Side-chain changes in a minibinder directed at a bacterial Fe-S oxidoreductase

The site addressed on this bacterial Fe-S oxidoreductase poses a problem of mixed chemistry. Much of it is loop, where backbone groups are open to hydrogen bonding, and its nonpolar side chains lie among acidic and basic ones. A binder must cover the greasy parts without burying polar groups unpaired or pressing like charges together. The structures and binding effects described here, however reasonable they look, are computed predictions and not measurements.

Target sequence, possibly one domain of the protein: MIKQFVPQEFCLSCQGCCRFTQVNSVWSPCLLDQEIQDLLDRKIGQVYISADRRLLPIANPDKNGFICPCLELESNKCKIYSLRPFECQLYPFLINLRDKKVLLTVDLNCPYIRENINNSKFKEYSEYLAEFLNSPAQLKILKENPQILQAYEDVKEVLELNIDNEIK

Starting sequence of the 74-residue binder: SEELRRIVAAVARERLGIDLSEEELRRIVRQVEEILEVLGSRETYRRNAEIAAASQIRRNGLAGRAAAYLYRPQ

This is the structural model for those sequences.
């Protein structure tokens, strides 16, 4: 499991994640094959997975919009926190494909990122995350899961992943 | 390539229920080619092409409400 950058108490009060404006949102998490199987085995209500391997949001019962089927609205907690998908663990960091490069990026729409992008904690975490993602095991996962390579907007480029390094 | 073009068209029709225009098809094929070139996996080429095609069609806003979904836990 990826060590988290954003403190849980910040995310619990933020209410920015796990909510979507539309059912086909590109911000809903892409799932790895094992994550799809694990999620279906949990039998959490009506879990549907799109042809592009995204967990499909469900209608928000309280207002307009959509929510992740794993979100507990009252507590703002994830029902499957111990089994959160890779993309959910990675957020607010993202993986972009740009100009034939696989880039680690960070979402500038995350309030915690905006407050902390220029401090030493961010730099130290970015180094940790780069080492983790550039490991052969993680690079193999990226190569087997092309749905993770996105063209997100409103991001800052952090570093380039060494996608060729795992070939050894 | 002609094989990739056929894969993208099939994913659009069979998995997403849409027919791409010629211009849309060329755009998606080019995007998928870039992804496959960067990933470099020859052993899983067809699987990766199908996944990338579905992803790029959705990202380009072409799937709409017609986006098919299927879960097969068994």
């Amino acid at each position: 499991m990826i060590k988290q950058f954003v403190p849980q108490e910040f995310c619990l009060s933020c209410q920015g994640c796990c909510r979507f404006t539309q059912v086909n949102s590109v911000w809903s998490p892409c799932l790895l094959d094992q994550e799809i199987q694990d999620l279906l085995d949990r039998k959490i209500g009506q879990v549907y997975i799109s042809a592009d391997r995204r967990l499909l949001p469900i209608a928000n019962p309280d207002k307009n919009g959509f929510i992740c089927p794993c979100l507990e609205l009252e507590s703002n907690k994830c029902k499957i926190y111990s089994l959160r998908p890779f993309e959910c663990q990675l957020y607010p960091f993202l993986i972009n494909l740009r100009d034939k490069k696989v880039l680690l990026t960070v979402d500038l729409n995350c309030p915690y990122i905006r407050e902390n992008i220029n401090n030493s904690k961010f730099k130290e975490y970015s180094e940790y995350l780069a080492e983790f993602l550039n490991s052969p095991a993680q690079l193999k996962i990226l190569k087997e899961n092309p749905q993770i390579l996105q063209a997100y907007e409103d991001v800052k480029e952090v570093l380039e992943l060494n996608i060729d390094n795992e070939i050894k | 390539s002609e094989e990739l073009r056929r894969i993208v068209a099939a994913v659009a029709r069979e998995r997403l229920g849409i027919d791409l225009s010629e211009e849309e098809l060329r755009r998606i094929v080019r995007q998928v080619e870039e992804i496959l070139e960067v990933l470099g996996s020859r052993e899983t080429y067809r699987r990766n092409a199908e996944i990338a095609a579905a992803s790029q069609i959705r990202r380009n806003g072409l799937a709409g409400r017609a986006a098919a979904y299927l879960y097969r836990p068994q």

In the starting model, the binder's second helix lies against target Leu97, Lys100, Lys143, Pro146 and Leu149. Its third helix reaches from there to target Asp33, Asp52 and Arg54, and its C-terminal loop runs alongside target Ile49 and Ala51. Each design below is made from, and compared with, the best so far, called the working design. All mutations are in the binder.

Design 1. R58V replaces an arginine in the third helix that packs against target Asn24, Asp52 and Arg54. It forms a salt bridge with Asp52 but also lies close to the positive charge of Arg54. The mutation is predicted to be helpful and enters the working design. Val58 touches only Asp52. Relief from the neighboring like charge, and from the cost of ordering a long side chain, may outweigh the lost salt bridge.

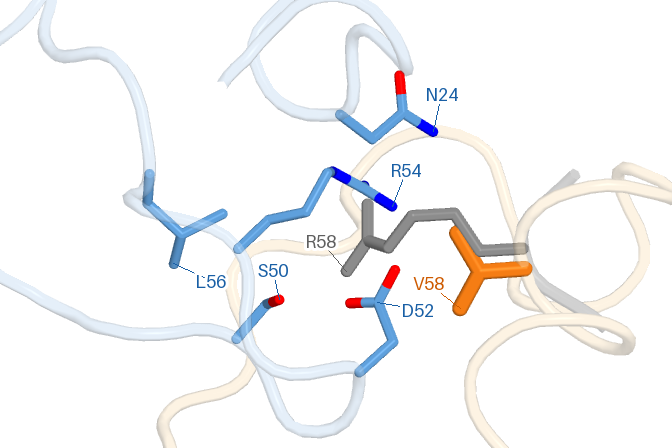
R58V is shown with target Asn24, Ser50, Asp52, Arg54 and Leu56, with the old side chain gray, the new one orange and the target's residues blue. Only one of the repeated predictions is pictured each time, with dashes for its possible hydrogen bonds; the description keeps to bonds found in a majority of the models.

Design 2. Q31R and I35Y both fall in the second helix, where Gln31 has no lasting contact with the target and Ile35 packs against target Leu97. The pair comes out ahead in the prediction, and both are carried forward. Arg31 also stays clear of the target. Tyr35 keeps Leu97, extends to target Pro146 and Leu149, and hydrogen bonds to the backbone of Leu149, while binder Leu39 gives up its contact with that residue. A ring spanning this nonpolar patch is the likelier source of the gain, although the mutations are not tested separately.

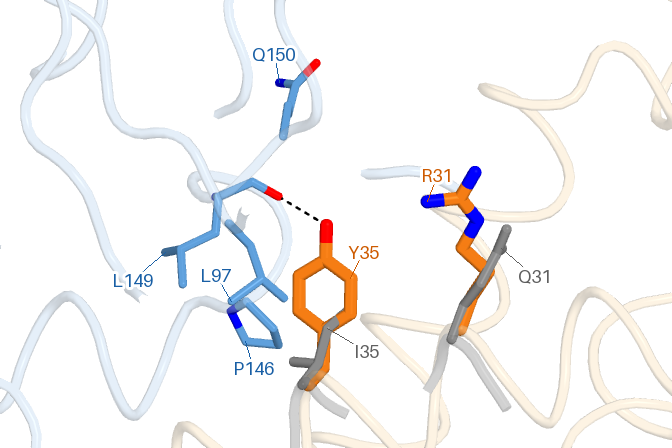
I35Y and Q31R are shown with target Leu97, Pro146, Leu149 and Gln150.

Design 3. R15K alters a residue of the first helix that only grazes target Ala51. The exchange is predicted to be harmless but offers no advantage, so Arg15 stays. Lys15 grazes the same residue, and an exchange that preserves charge at the rim of the interface probably has little to disturb.

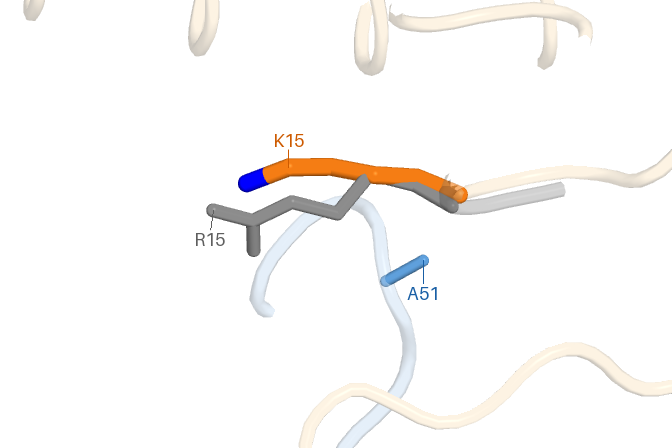
R15K is shown with target Ala51.

Design 4. R47W acts on the third helix, where Arg47 forms a salt bridge with target Asp33, hydrogen bonds to the backbone of Glu144 and sits near the like charge of Arg53. This design is inferior by the score and is set aside. Trp47 keeps a hydrogen bond to the Glu144 backbone but merely packs against Asp33. Binder Ala54 and Leu70 lose their contacts with target Asp52 and Ile49, though binder Leu39 regains Leu149. A neutral ring is presumably a poor partner for the Asp33 carboxylate. Unlike position 58, this position seems to profit from arginine despite a positive neighbor.

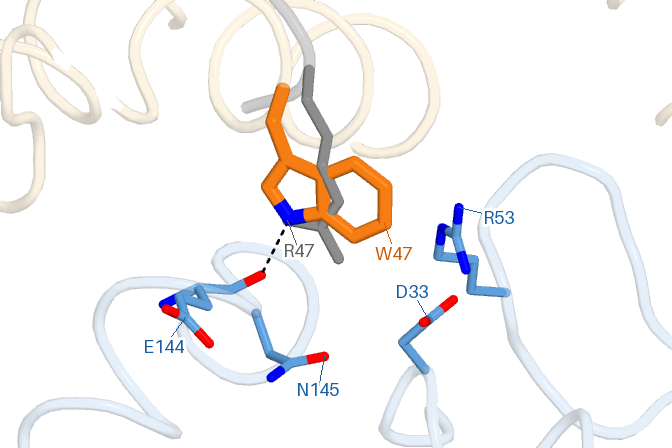
R47W is shown with target Asp33, Arg53, Glu144 and Asn145.

Design 5. E37K and A68S are made together. Glu37, in the second helix, packs against target Lys100 and forms a salt bridge with it, while Ala68, in the C-terminal loop, brushes target Ser50 and Ala51. The result is a large predicted loss, and neither mutation is kept. The variant has no reliably modelled binding position, so its contacts cannot be read. Charge reversal opposite Lys100 would turn attraction into repulsion and is the natural suspect, but a contribution from Ser68 cannot be excluded.

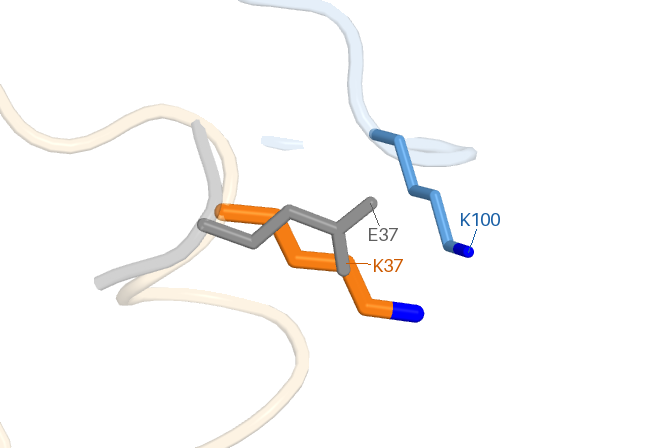
E37K is shown with target Lys100, with the variant laid onto the pose of the working design.

Design 6. Q56Y changes a glutamine in the third helix that has no persistent contact with the target. The prediction puts this design ahead, and it becomes the working design. Tyr56 packs against target Pro146 and Gln150 and hydrogen bonds to the backbone of Pro146 and Leu149. Binder Tyr35 moves its hydrogen bonding from Leu149 to the backbone of target Leu142 and Lys143. Binder Leu39 trades Pro146 for Leu149, and binder Ile51 leaves target Gln147. The gain probably arises because an idle position now covers the proline with a ring and offers a hydroxyl to the nearby backbone.

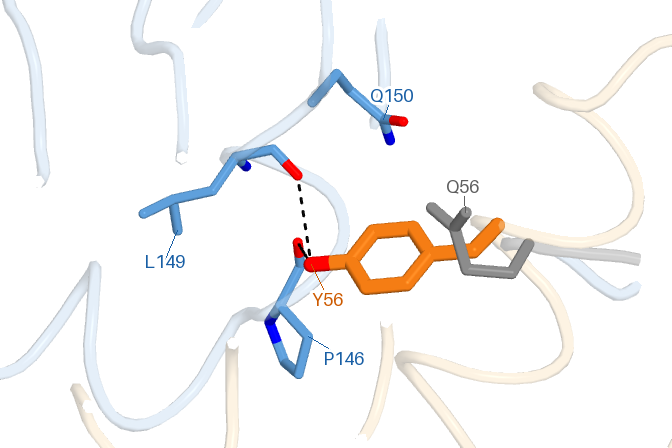
Q56Y is shown with target Pro146, Leu149 and Gln150.

Design 7. E34A shortens a glutamate in the second helix that packs against target Leu97 and Lys100 and hydrogen bonds to the backbone of Asp99 and Lys100. The score is essentially unchanged, and the working design retains Glu34. Ala34 makes only glancing contact with Leu97, binder Tyr35 loses that residue, and binder Leu39 picks up target Val102. The glutamate's hydrogen bonds apparently add little on balance, perhaps because water serves these groups nearly as well.

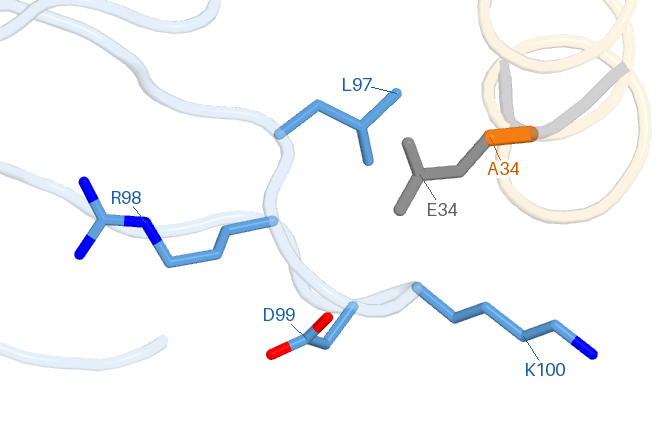
E34A is shown with target Leu97, Arg98, Asp99 and Lys100.

Design 8. L39N and V58L affect different parts of the interface. Leu39, in the second helix, packs against target Lys143, Leu149 and Ile163, and Val58 rests on target Asp52. The combination is predicted to be very harmful and is discarded. Asn39 keeps the same neighbors and adds a hydrogen bond to the backbone of target Leu142, while Leu58 still touches only Asp52. New contacts appear with target Asn165, Glu166 and Ile167, but binder Glu37 stops packing against Lys100, and binder Glu34 and Tyr35 lose their hydrogen bonds to Asp99 and Leu142, respectively. Placing a polar amide among nonpolar side chains is the more plausible cause, although the effect of Leu58 is not isolated.

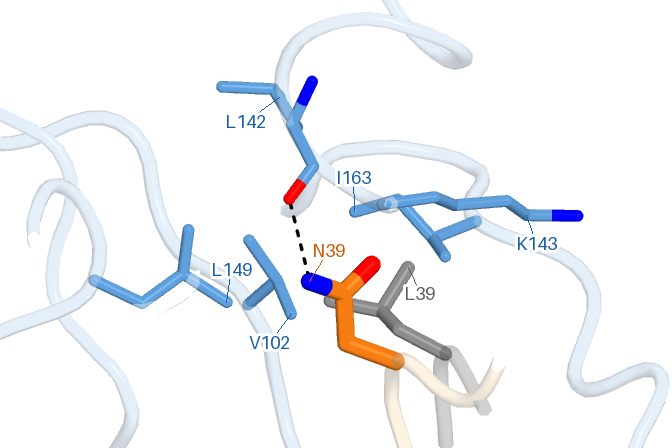
L39N is shown with target Val102, Leu142, Lys143, Leu149 and Ile163.

Design 9. E37Q neutralizes the glutamate paired with target Lys100, and A54M lengthens an alanine in the third helix that packs against target Asp52. This design comes out behind in the prediction, so both original residues remain. Gln37 hydrogen bonds to Lys100 in place of the salt bridge, and Met54 touches target Ala51 as well as Asp52. Binder Ala63 loses its backbone hydrogen bond to target Asn24, while binder Leu39 gains Val102. Together with design 5, this suggests that a negative charge is preferred opposite Lys100, but each design carries a second mutation that could be responsible.

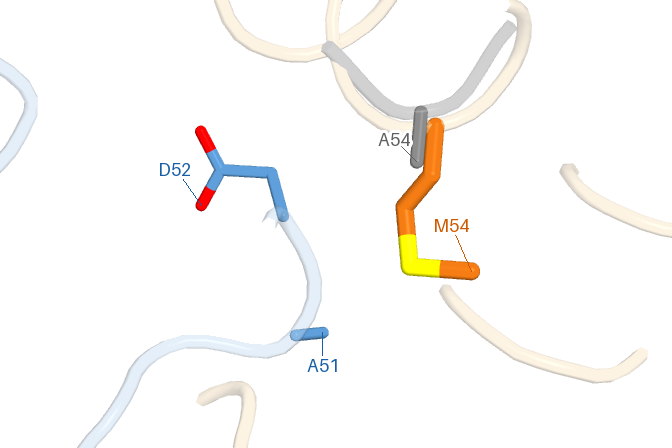
A54M is shown with target Ala51 and Asp52.

Design 10. Y56M replaces the tyrosine that lies against target Pro146 and Gln150 and hydrogen bonds to the backbone of Pro146 and Leu149. A predicted loss follows, and Tyr56 is retained. Met56 finds no lasting contact, and the binder shifts on the target. Binder Tyr35, Leu39 and Ile51 return to contacts they had before design 6, and binder Glu34 loses its hydrogen bond to Asp99. Since neither glutamine nor methionine engages the target here, length or hydrophobicity alone seems insufficient. The rigid ring, its hydroxyl or both appear to be needed.

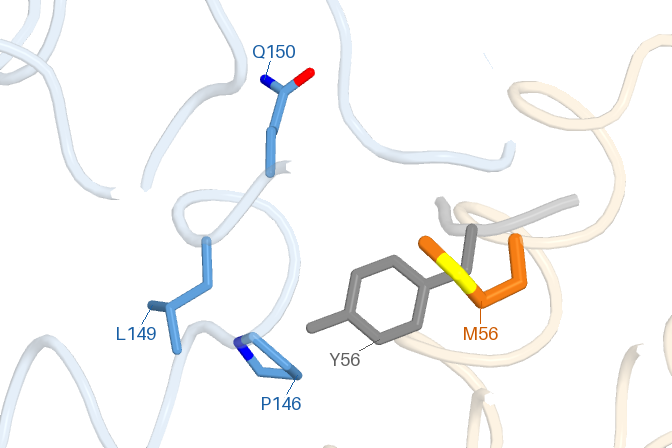
Y56M is shown with target Pro146, Leu149 and Gln150.

Design 11. Y35L puts an aliphatic side chain in place of the tyrosine that packs against target Leu97, Pro146 and Leu149 and hydrogen bonds to the backbone of Leu142 and Lys143. The variant is far inferior by the score and is dropped. Leu35 touches the same nonpolar residues but cannot make those hydrogen bonds. Binder Leu39 loses target Leu149 and Ile163, and binder Asn48 loses its hydrogen bond to the Lys143 backbone, although binder Ile51 regains Gln147. The smaller side chain may fill the space poorly and loosen the surrounding packing.

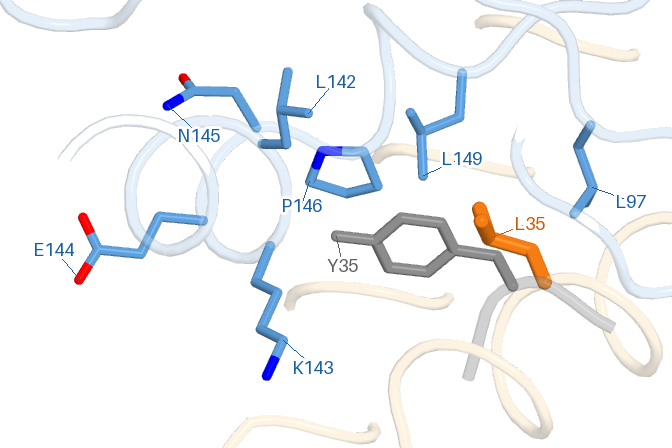
Y35L is shown with target Leu97, Pro146, Leu149 and the stretch from Leu142 to Asn145.

Design 12. Y35W substitutes a larger ring system for the same tyrosine, between target Leu97, Pro146 and Leu149. The mutation is predicted to be harmful, though less so than leucine, and is not adopted. Trp35 keeps these packing partners and adds target Lys143, without the backbone hydrogen bonds. Binder Ile51 again reaches Gln147, but binder Tyr56 loses its hydrogen bonds to Pro146 and Leu149 and its packing against Gln150. The bulky indole probably unsettles Tyr56, which shares the same patch of the target.

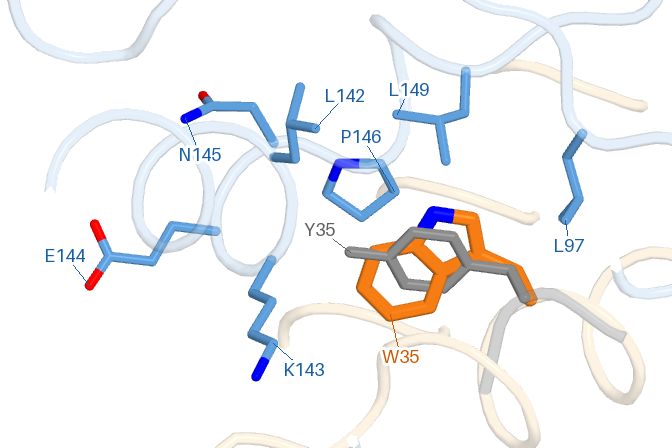
Y35W is shown with target Leu97, Pro146, Leu149 and the stretch from Leu142 to Asn145.

Design 13. Y35F removes only the hydroxyl through which Tyr35 bonds to the backbone of target Leu142 and Lys143. The two designs come out about level in the prediction, and the working design keeps tyrosine. Phe35 packs against target Leu97, Lys143 and Pro146, and binder Leu39 gains Val102. The hydroxyl therefore seems dispensable, which implies that leucine and tryptophan fall behind mainly because of their size and shape.

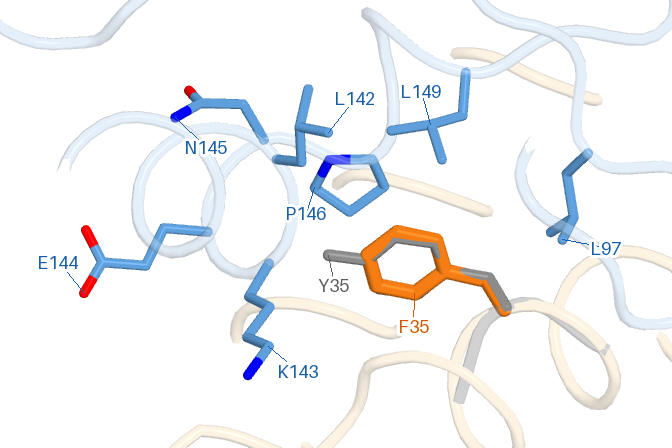
Y35F is shown with target Leu97, Pro146, Leu149 and the stretch from Leu142 to Asn145.

Design 14. E34A is combined with R59F. Glu34 contacts target Leu97, Asp99 and Lys100, while Arg59, in the third helix, packs against target Val26, Gln150 and Tyr152. The design falls far behind in the prediction and is rejected. The binder cannot be placed on the target with confidence, so no new contacts can be assigned. Because E34A alone makes little difference in design 7, the loss points to Phe59, acting alone or together with Ala34. A rigid ring may not fit where the long, flexible, polar-tipped arginine does.

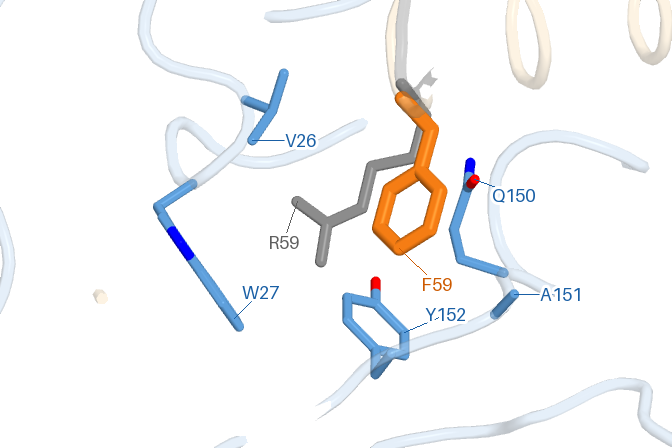
R59F is shown with target Val26, Trp27, Gln150, Ala151 and Tyr152, with the variant laid onto the pose of the working design.

Design 15. A63R introduces a long, charged side chain into the fourth helix, where Ala63 hydrogen bonds through its backbone to target Asn24. The predicted effect is neutral, and Ala63 stays. Arg63 only skims target Asn24 and Val26, and the backbone hydrogen bond is no longer seen. This position probably lies too near the edge of the interface to matter much.

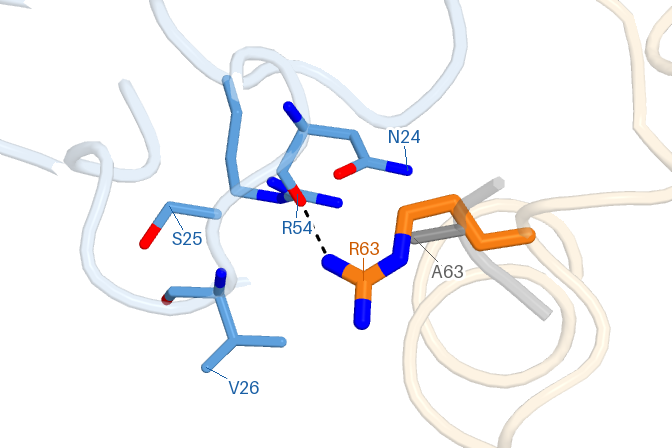
A63R is shown with target Asn24, Ser25, Val26 and Arg54.

The best design overall is design 6, which carries Q31R, I35Y, Q56Y and R58V. It is far superior to the starting design by the score, and its interface is modelled with confidence.

Final binder sequence: SEELRRIVAAVARERLGIDLSEEELRRIVRRVEEYLEVLGSRETYRRNAEIAAASYIVRNGLAGRAAAYLYRPQ

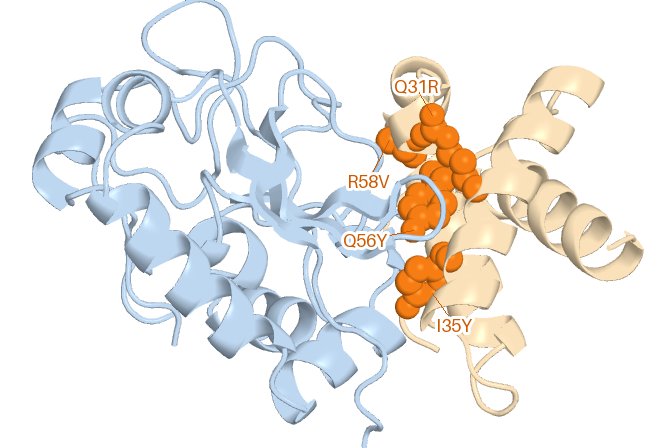
The final complex is shown with the target pale blue, the binder pale orange and the side chains that differ from the start as orange spheres.

For this target, the predictions favor an interface centered on aromatic binder residues around target Pro146 and Leu149. Binder position 35 is best served by tyrosine or phenylalanine, with leucine apparently too small and tryptophan too bulky. Position 56 favors tyrosine, which can both pack and hydrogen bond to the target's backbone, over flexible glutamine or methionine. Leucine at position 39 probably suits the nonpolar surface of target Leu149 and Ile163 better than a polar residue, though this rests on a paired mutation.

Around that center, the predictions favor arginine at binder position 47 facing target Asp33, arginine at 59 against target Val26, Gln150 and Tyr152, and, less certainly, glutamate at 37 facing target Lys100. Position 58 does better with a small, neutral valine than with an arginine beside target Arg54. Positions 15, 34 and 63 tolerate the replacements tried without benefiting from them. The changes to avoid are bulky rings in place of Arg47 or Arg59 and, probably, a positive charge opposite Lys100 or a polar side chain at position 39.